Substitutions in a minibinder against a Balneolaceae peptidyl-prolyl cis-trans isomerase

The binder covered a surface of this isomerase where strands and loops formed an aromatic, greasy patch, bordered by arginines and aspartates. The binder, 90 residues long, met that surface with its helices and a connecting loop.

Target sequence: MMSKTLWIFFSVIIIGTLTSCDNECKFEPNLDVNQSQLAEDIEKIDAYLAENEIEAEIHPSGIRYVLKRAGDGNKPGNCSQVRVSYEGKLISDGSVFDDATDTIRVFDLQALITGWQIGIPIMKDGGRITLFIPSVYAYGANGRPNNGIPANANLQFEIILYESF

Starting binder sequence: MPSPSELAERELRELARKLISGEISYEEFEARSLEVLERSPGPGYYLDDLSPEQRVRAILVEGADAYAEAFEDAAKDDPELRERLRRRFR

The predicted pose of the binder on its target:
């Protein structure tokens, strides 16, 4: 006889597997950001890239990136869930605020910062990318002080995309 | 020394094991799972702004691997449970 606890857990797992139905995906990343701050962010990012002799590509949003591996599987969509490992650091001083390189995390792309919503779909499954994200597409003027991300922080992420679905 | 993300994975897995064994209620599992996610939110937005439905979705999506592992562990000493779950996941 399955306990109520197992029924609840079983129901939670079933709901999670059913959420892969995406018949009504209408989500798009929000590119309507403060243009003056974006320009300031980009100036700082481009100075950092020049100082470190990094050749990055420019996405139309203003995000800079280095596509280390394009991948060969499915291409993530706006409503995809993604299986990744990653490292995030502040461009200003190189400090690492999030190191998930030794694990695989699963995220709903819609719940992530705009820079990931734009940047992850540059890859296909199996890809690897470095993203240089202006603060307006990250945590903006508020930052995330409890997690070591100050106001107007430009972020660098190294990301491996294992799977999208 | 485990990363914050690795610690979060361990905590979510342990919470799932406690839920399966009946040590904690679903309400406690949900509340404590959200606390774990708030401490290791990844590149997400602030969890405080999420609706109740979005909070449940965050738990289900971000905890999926931990929950699958805990469920497999619980089922390895119970072959009948393992077989039922393989047939019923759709």

All structures and outcomes here were computed rather than measured, so they remain unverified predictions. Each variant was made from the best design so far and compared with it.

1. G44→L seemed highly unfavorable to predicted binding. In the binder's loop, the G44 backbone had hydrogen-bonded to target Y139 and R144; with leucine, no reliable bound arrangement emerged. Glycine fits tight spaces and adopts backbone angles that other residues resist, and either property may have been needed here. The starting design was retained.

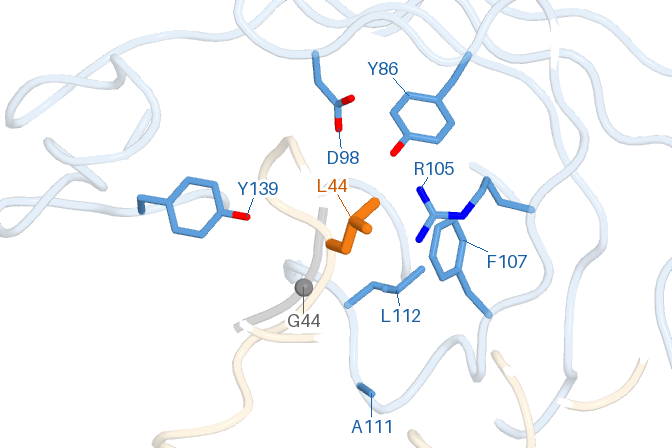
G44→L, with the old residue in gray, the new one in orange and target residues, including Y86, F107 and Y139, in blue. Each close-up shows one of several predicted models, with close polar atoms joined by dashes; a bond that most other predictions lack is treated as absent in the text.

2. The computed verdict on E62→H was reduced binding. From the binder's third helix, E62 had formed a salt bridge with target R105 while resting against F107. Histidine kept the F107 contact and hydrogen-bonded to the target's D108 backbone, but the bridge disappeared and the binder shifted. New contacts elsewhere apparently could not replace a negative charge facing the arginine, and E62 stayed.

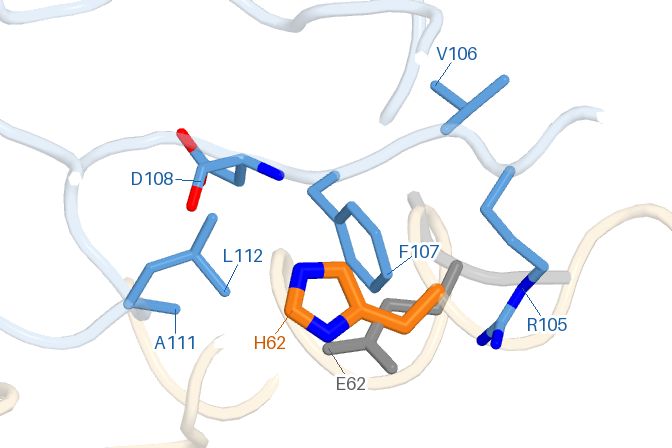
E62→H beside target R105, F107 and D108.

3. In the presence of S40→A, predicted binding appeared enhanced. Binder S40, in the loop, had hydrogen-bonded to target R105 through both backbone and side chain. Alanine kept only the backbone bond, while binder S5 settled against R105. The hydroxyl was evidently dispensable, perhaps because a hydrogen bond must repay the cost of shedding water, though the contacts did not fully explain the gain. This variant became the best design so far.

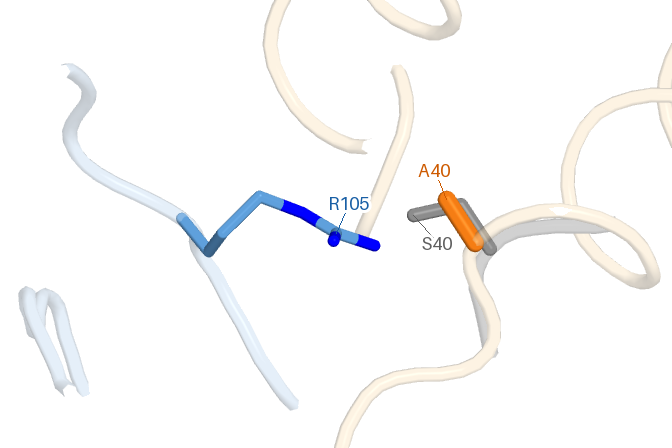
S40→A next to target R105.

4. Carrying A75→G, the binder was predicted to bind like the best design so far. Neither residue at this third-helix position touched the target consistently. The binder shifted and its Y45 lost hydrogen bonds to target T114, a hint that those bonds mattered little. The substitution was not kept.

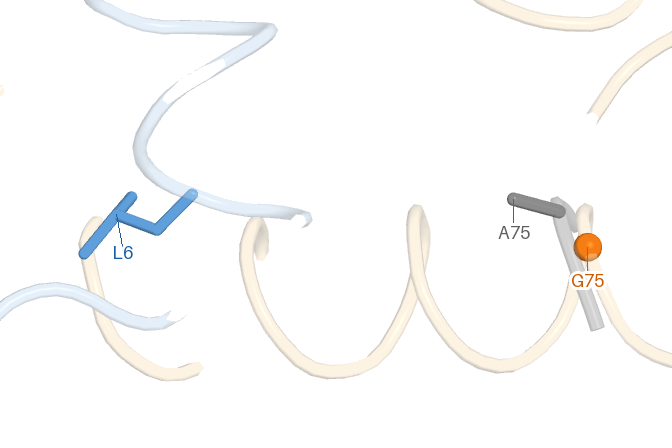
A75→G near target L6.

5. F89→L came out level with the best design so far in the predictions. In the binder's last helix, F89 had leaned against F9 and V12 of the target's hydrophobic N-terminal segment, whereas leucine found no lasting partner. Since losing those contacts cost nothing apparent, they probably contributed little. F89 remained.

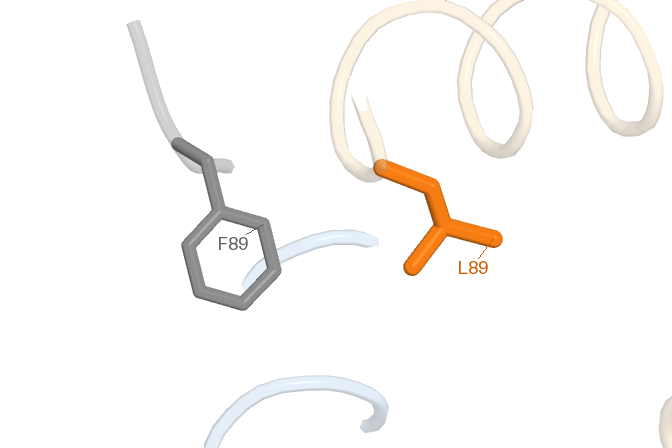
F89→L, with the old binder overlaid on the new pose and no target residue near enough to draw.

6. For the R86→Y variant, expected affinity stayed level. Binder R86, also in the last helix, had only grazed target T5, and tyrosine made no consistent contact. Exchanging a charge for a ring presumably meant little so far out on the margin, and the substitution was dropped.

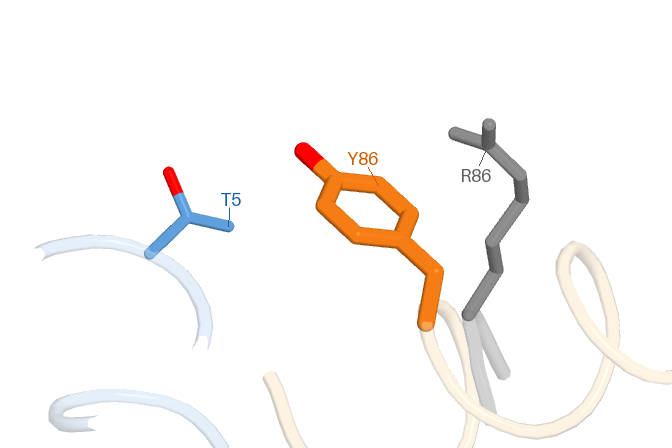
R86→Y near target T5.

7. S5→N seemed unfavorable to binding in the model. In the binder's first helix, S5 had nestled against target R105 and hydrogen-bonded to it. Asparagine retained a bond to R105, added bonds to target D98 and the D99 backbone, and touched A100, but the binder moved. The larger side chain may have gained those bonds at the expense of the overall fit. Serine stayed.

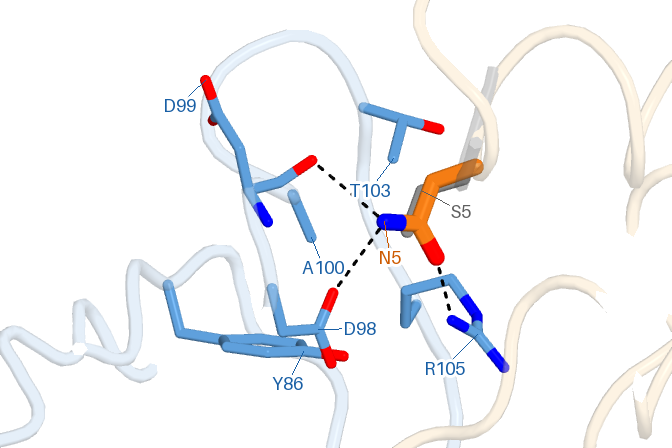
S5→N among target D98, D99, A100 and R105.

8. The predicted verdict on E6→K was improved binding. Binder E6, in the first helix, had held a negative charge close to target D102. Lysine lay against D102 and T103 and hydrogen-bonded to the D102 backbone. The binder shifted, and its Y45 lost its bonds to target T114. Relief of charge repulsion was the likeliest reason for the gain, and K6 joined A40 in the best design so far.

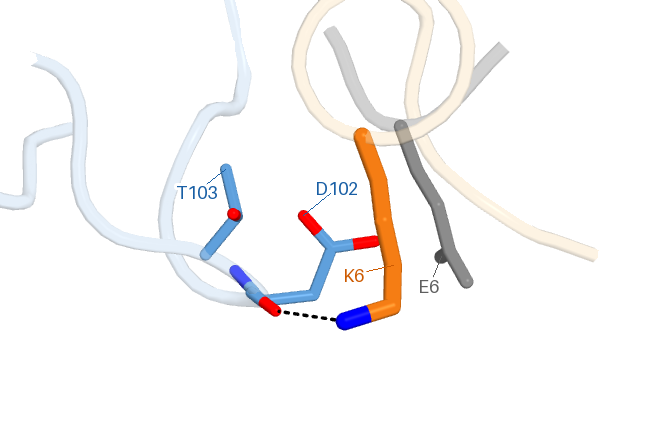
E6→K beside target D102 and T103.

9. In the presence of L85→A, modelled binding appeared unaffected. L85, in the binder's last helix, had rested on target L6; alanine merely brushed target W7, while binder L19 picked up a contact with target L6. These N-terminal contacts again looked interchangeable, and the variant was set aside.

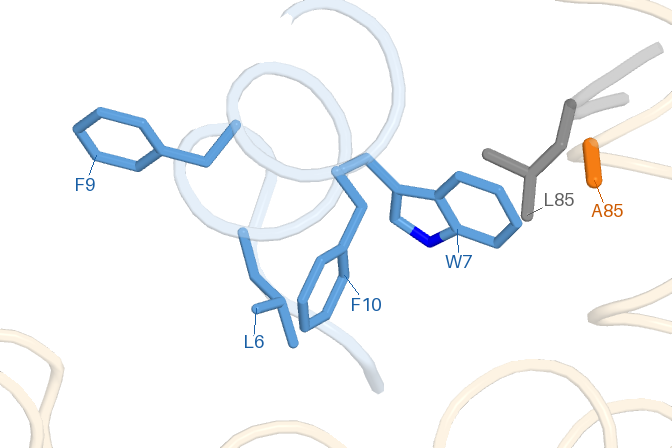
L85→A near target L6, W7, F9 and F10.

10. Carrying K6→R, the binder was expected to bind about as well as the best design so far. Arginine still lay against target D102 and T103 but lacked lysine's hydrogen bond to the D102 backbone. This suggested that replacing the acid with a long, positive side chain mattered more than that particular bond. Lysine was retained.

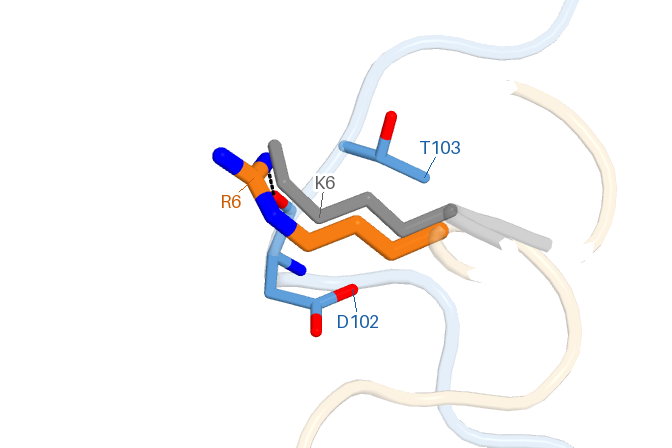
K6→R beside target D102 and T103.

11. P43→V fell far behind the best design so far in the predictions. The binder's loop had set P43 among target Y86, F107, L112, W116 and F157, with a hydrogen bond from its backbone to that of I113. Valine yielded no dependable pose. Although hydrophobic too, it lacks the compact ring that probably both fitted this aromatic pocket and held the loop in shape. P43 stayed.

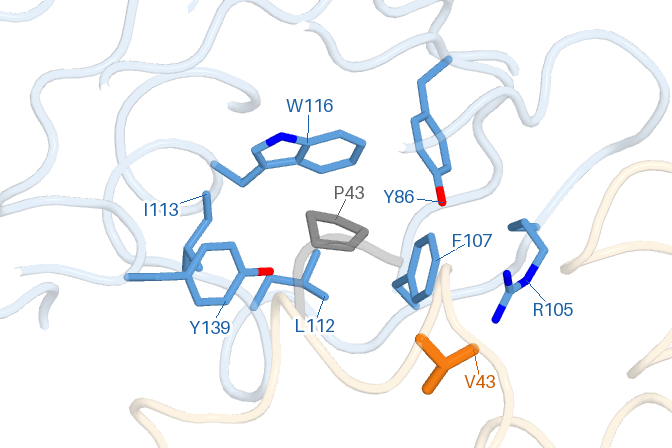
P43→V overlaid on the earlier design's pose, among target Y86, F107, L112, I113 and W116.

12. For the Y45→I variant, predicted affinity rose. Y45, in the binder's loop, had lain against target L112 and I113. Isoleucine contacted A111 and L112 instead and made a backbone-to-backbone hydrogen bond with A111. As the binder shifted, its P41 reached target N147, and its Y46 met Y139 and bonded to the G143 backbone. The smaller, branched side chain may have let the whole loop seat better. I45 was carried forward with A40 and K6.

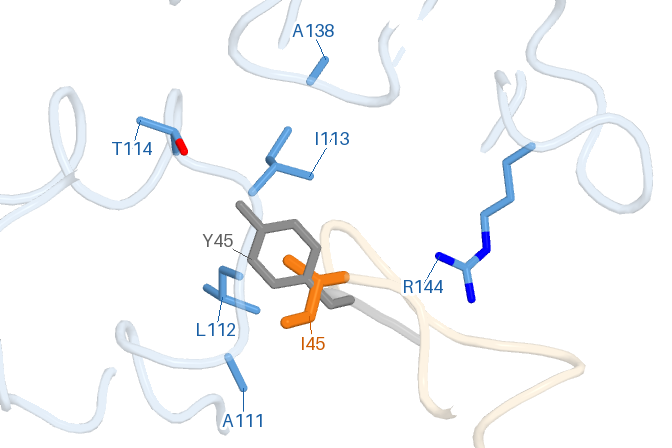
Y45→I beside target A111, L112 and I113.

13. E62→K seemed strongly unfavorable to computed binding. Where binder E62 had paired with target R105 and touched F107, lysine left the model without a credible complex. A positive charge facing the arginine would turn attraction into repulsion. Together with the milder loss for histidine, this pointed to a need for an acid, and E62 was kept.

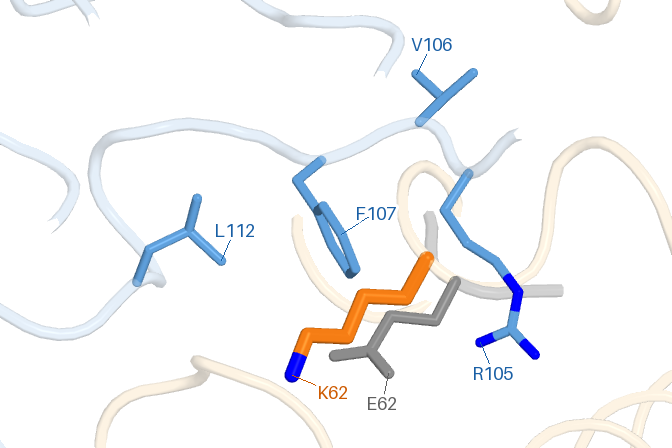
E62→K near target R105 and F107.

14. The modelled verdict on S5→R was greatly reduced binding. Binder S5 had touched target A100 and R105, hydrogen-bonding to the latter. Arginine formed a salt bridge with target D98 and contacted D99, A100 and T103, but gave up R105. The binder shifted, and its S3 and K6 lost hold of target D102. As with asparagine, extra bulk seemed to disturb the fit despite new polar contacts, so serine remained.

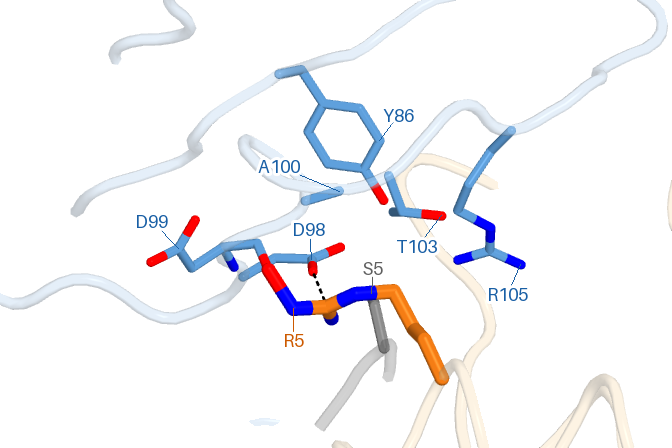
S5→R among target D98, D99, A100, T103 and R105.

15. In the presence of R88→K, predicted binding appeared unchanged. Neither residue at this position in the binder's last helix engaged the target steadily, and the charge was preserved. Binder Y46 lost its contact with target Y139 at no evident cost. The substitution was not adopted.

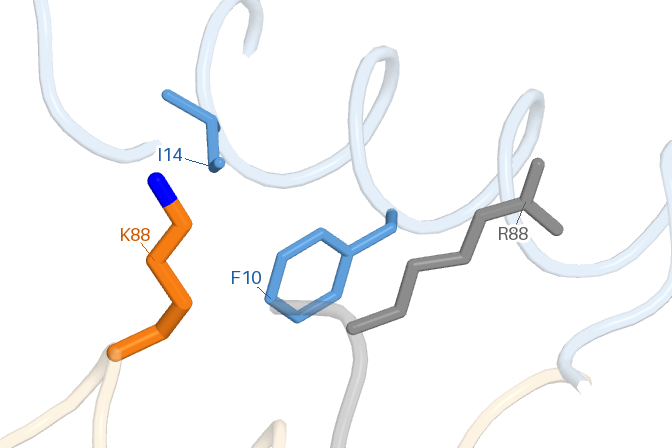
R88→K, with the old binder overlaid on the new pose, near target F10 and I14.

16. Carrying F89→L, now in a background that included K6 and I45, the binder was again predicted to match the best design so far. This time even phenylalanine had no persistent target contact, and leucine made none either, consistent with a position outside the working interface. F89 was left in place.

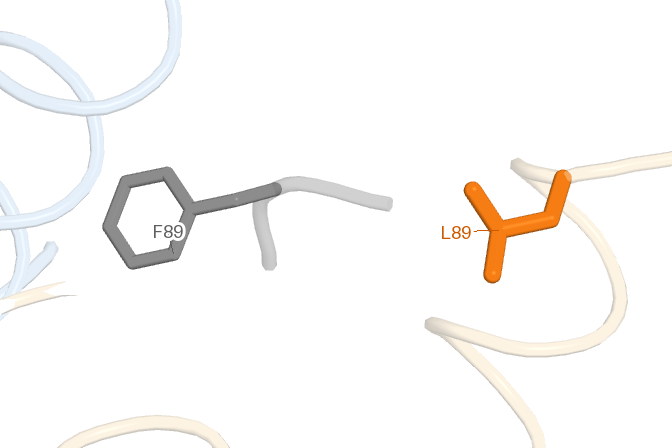
F89→L, with the old binder superimposed on the new pose and no target residue within drawing range.

The best design overall carried E6→K/S40→A/Y45→I. It was predicted to bind far better than the starting design, with a confidently modelled interface.

Final binder sequence: MPSPSKLAERELRELARKLISGEISYEEFEARSLEVLERAPGPGIYLDDLSPEQRVRAILVEGADAYAEAFEDAAKDDPELRERLRRRFR

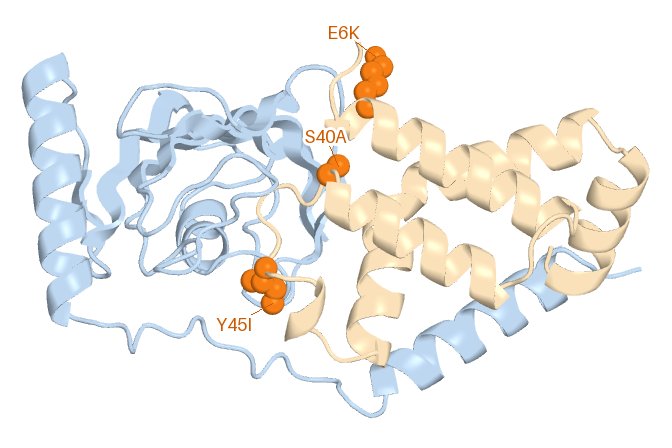
The whole final complex, with the target in pale blue, the binder in pale orange and the side chains that differ from the start as orange spheres.

The predictions favored a binder anchored by its loop: proline at 43 in the target's aromatic pocket, glycine at 44 with its backbone bonded to target Y139 and R144, alanine over serine at 40, and isoleucine over tyrosine at 45, against target A111 and L112. Around that anchor they favored an acid at binder position 62 facing target R105, a small serine at 5, and lysine or arginine at 6 beside target D102. Binder R57 and D65 formed salt bridges with target D108 and R83, and binder V61 rested near target F107, but these positions were never varied.

The predictions argued against replacing the loop's proline or glycine with a branched hydrophobic residue, enlarging binder position 5, or placing like charges opposite target R105 or D102. Substitutions at binder positions 75, 85, 86, 88 and 89, toward the target's N-terminal segment, offered no expected benefit.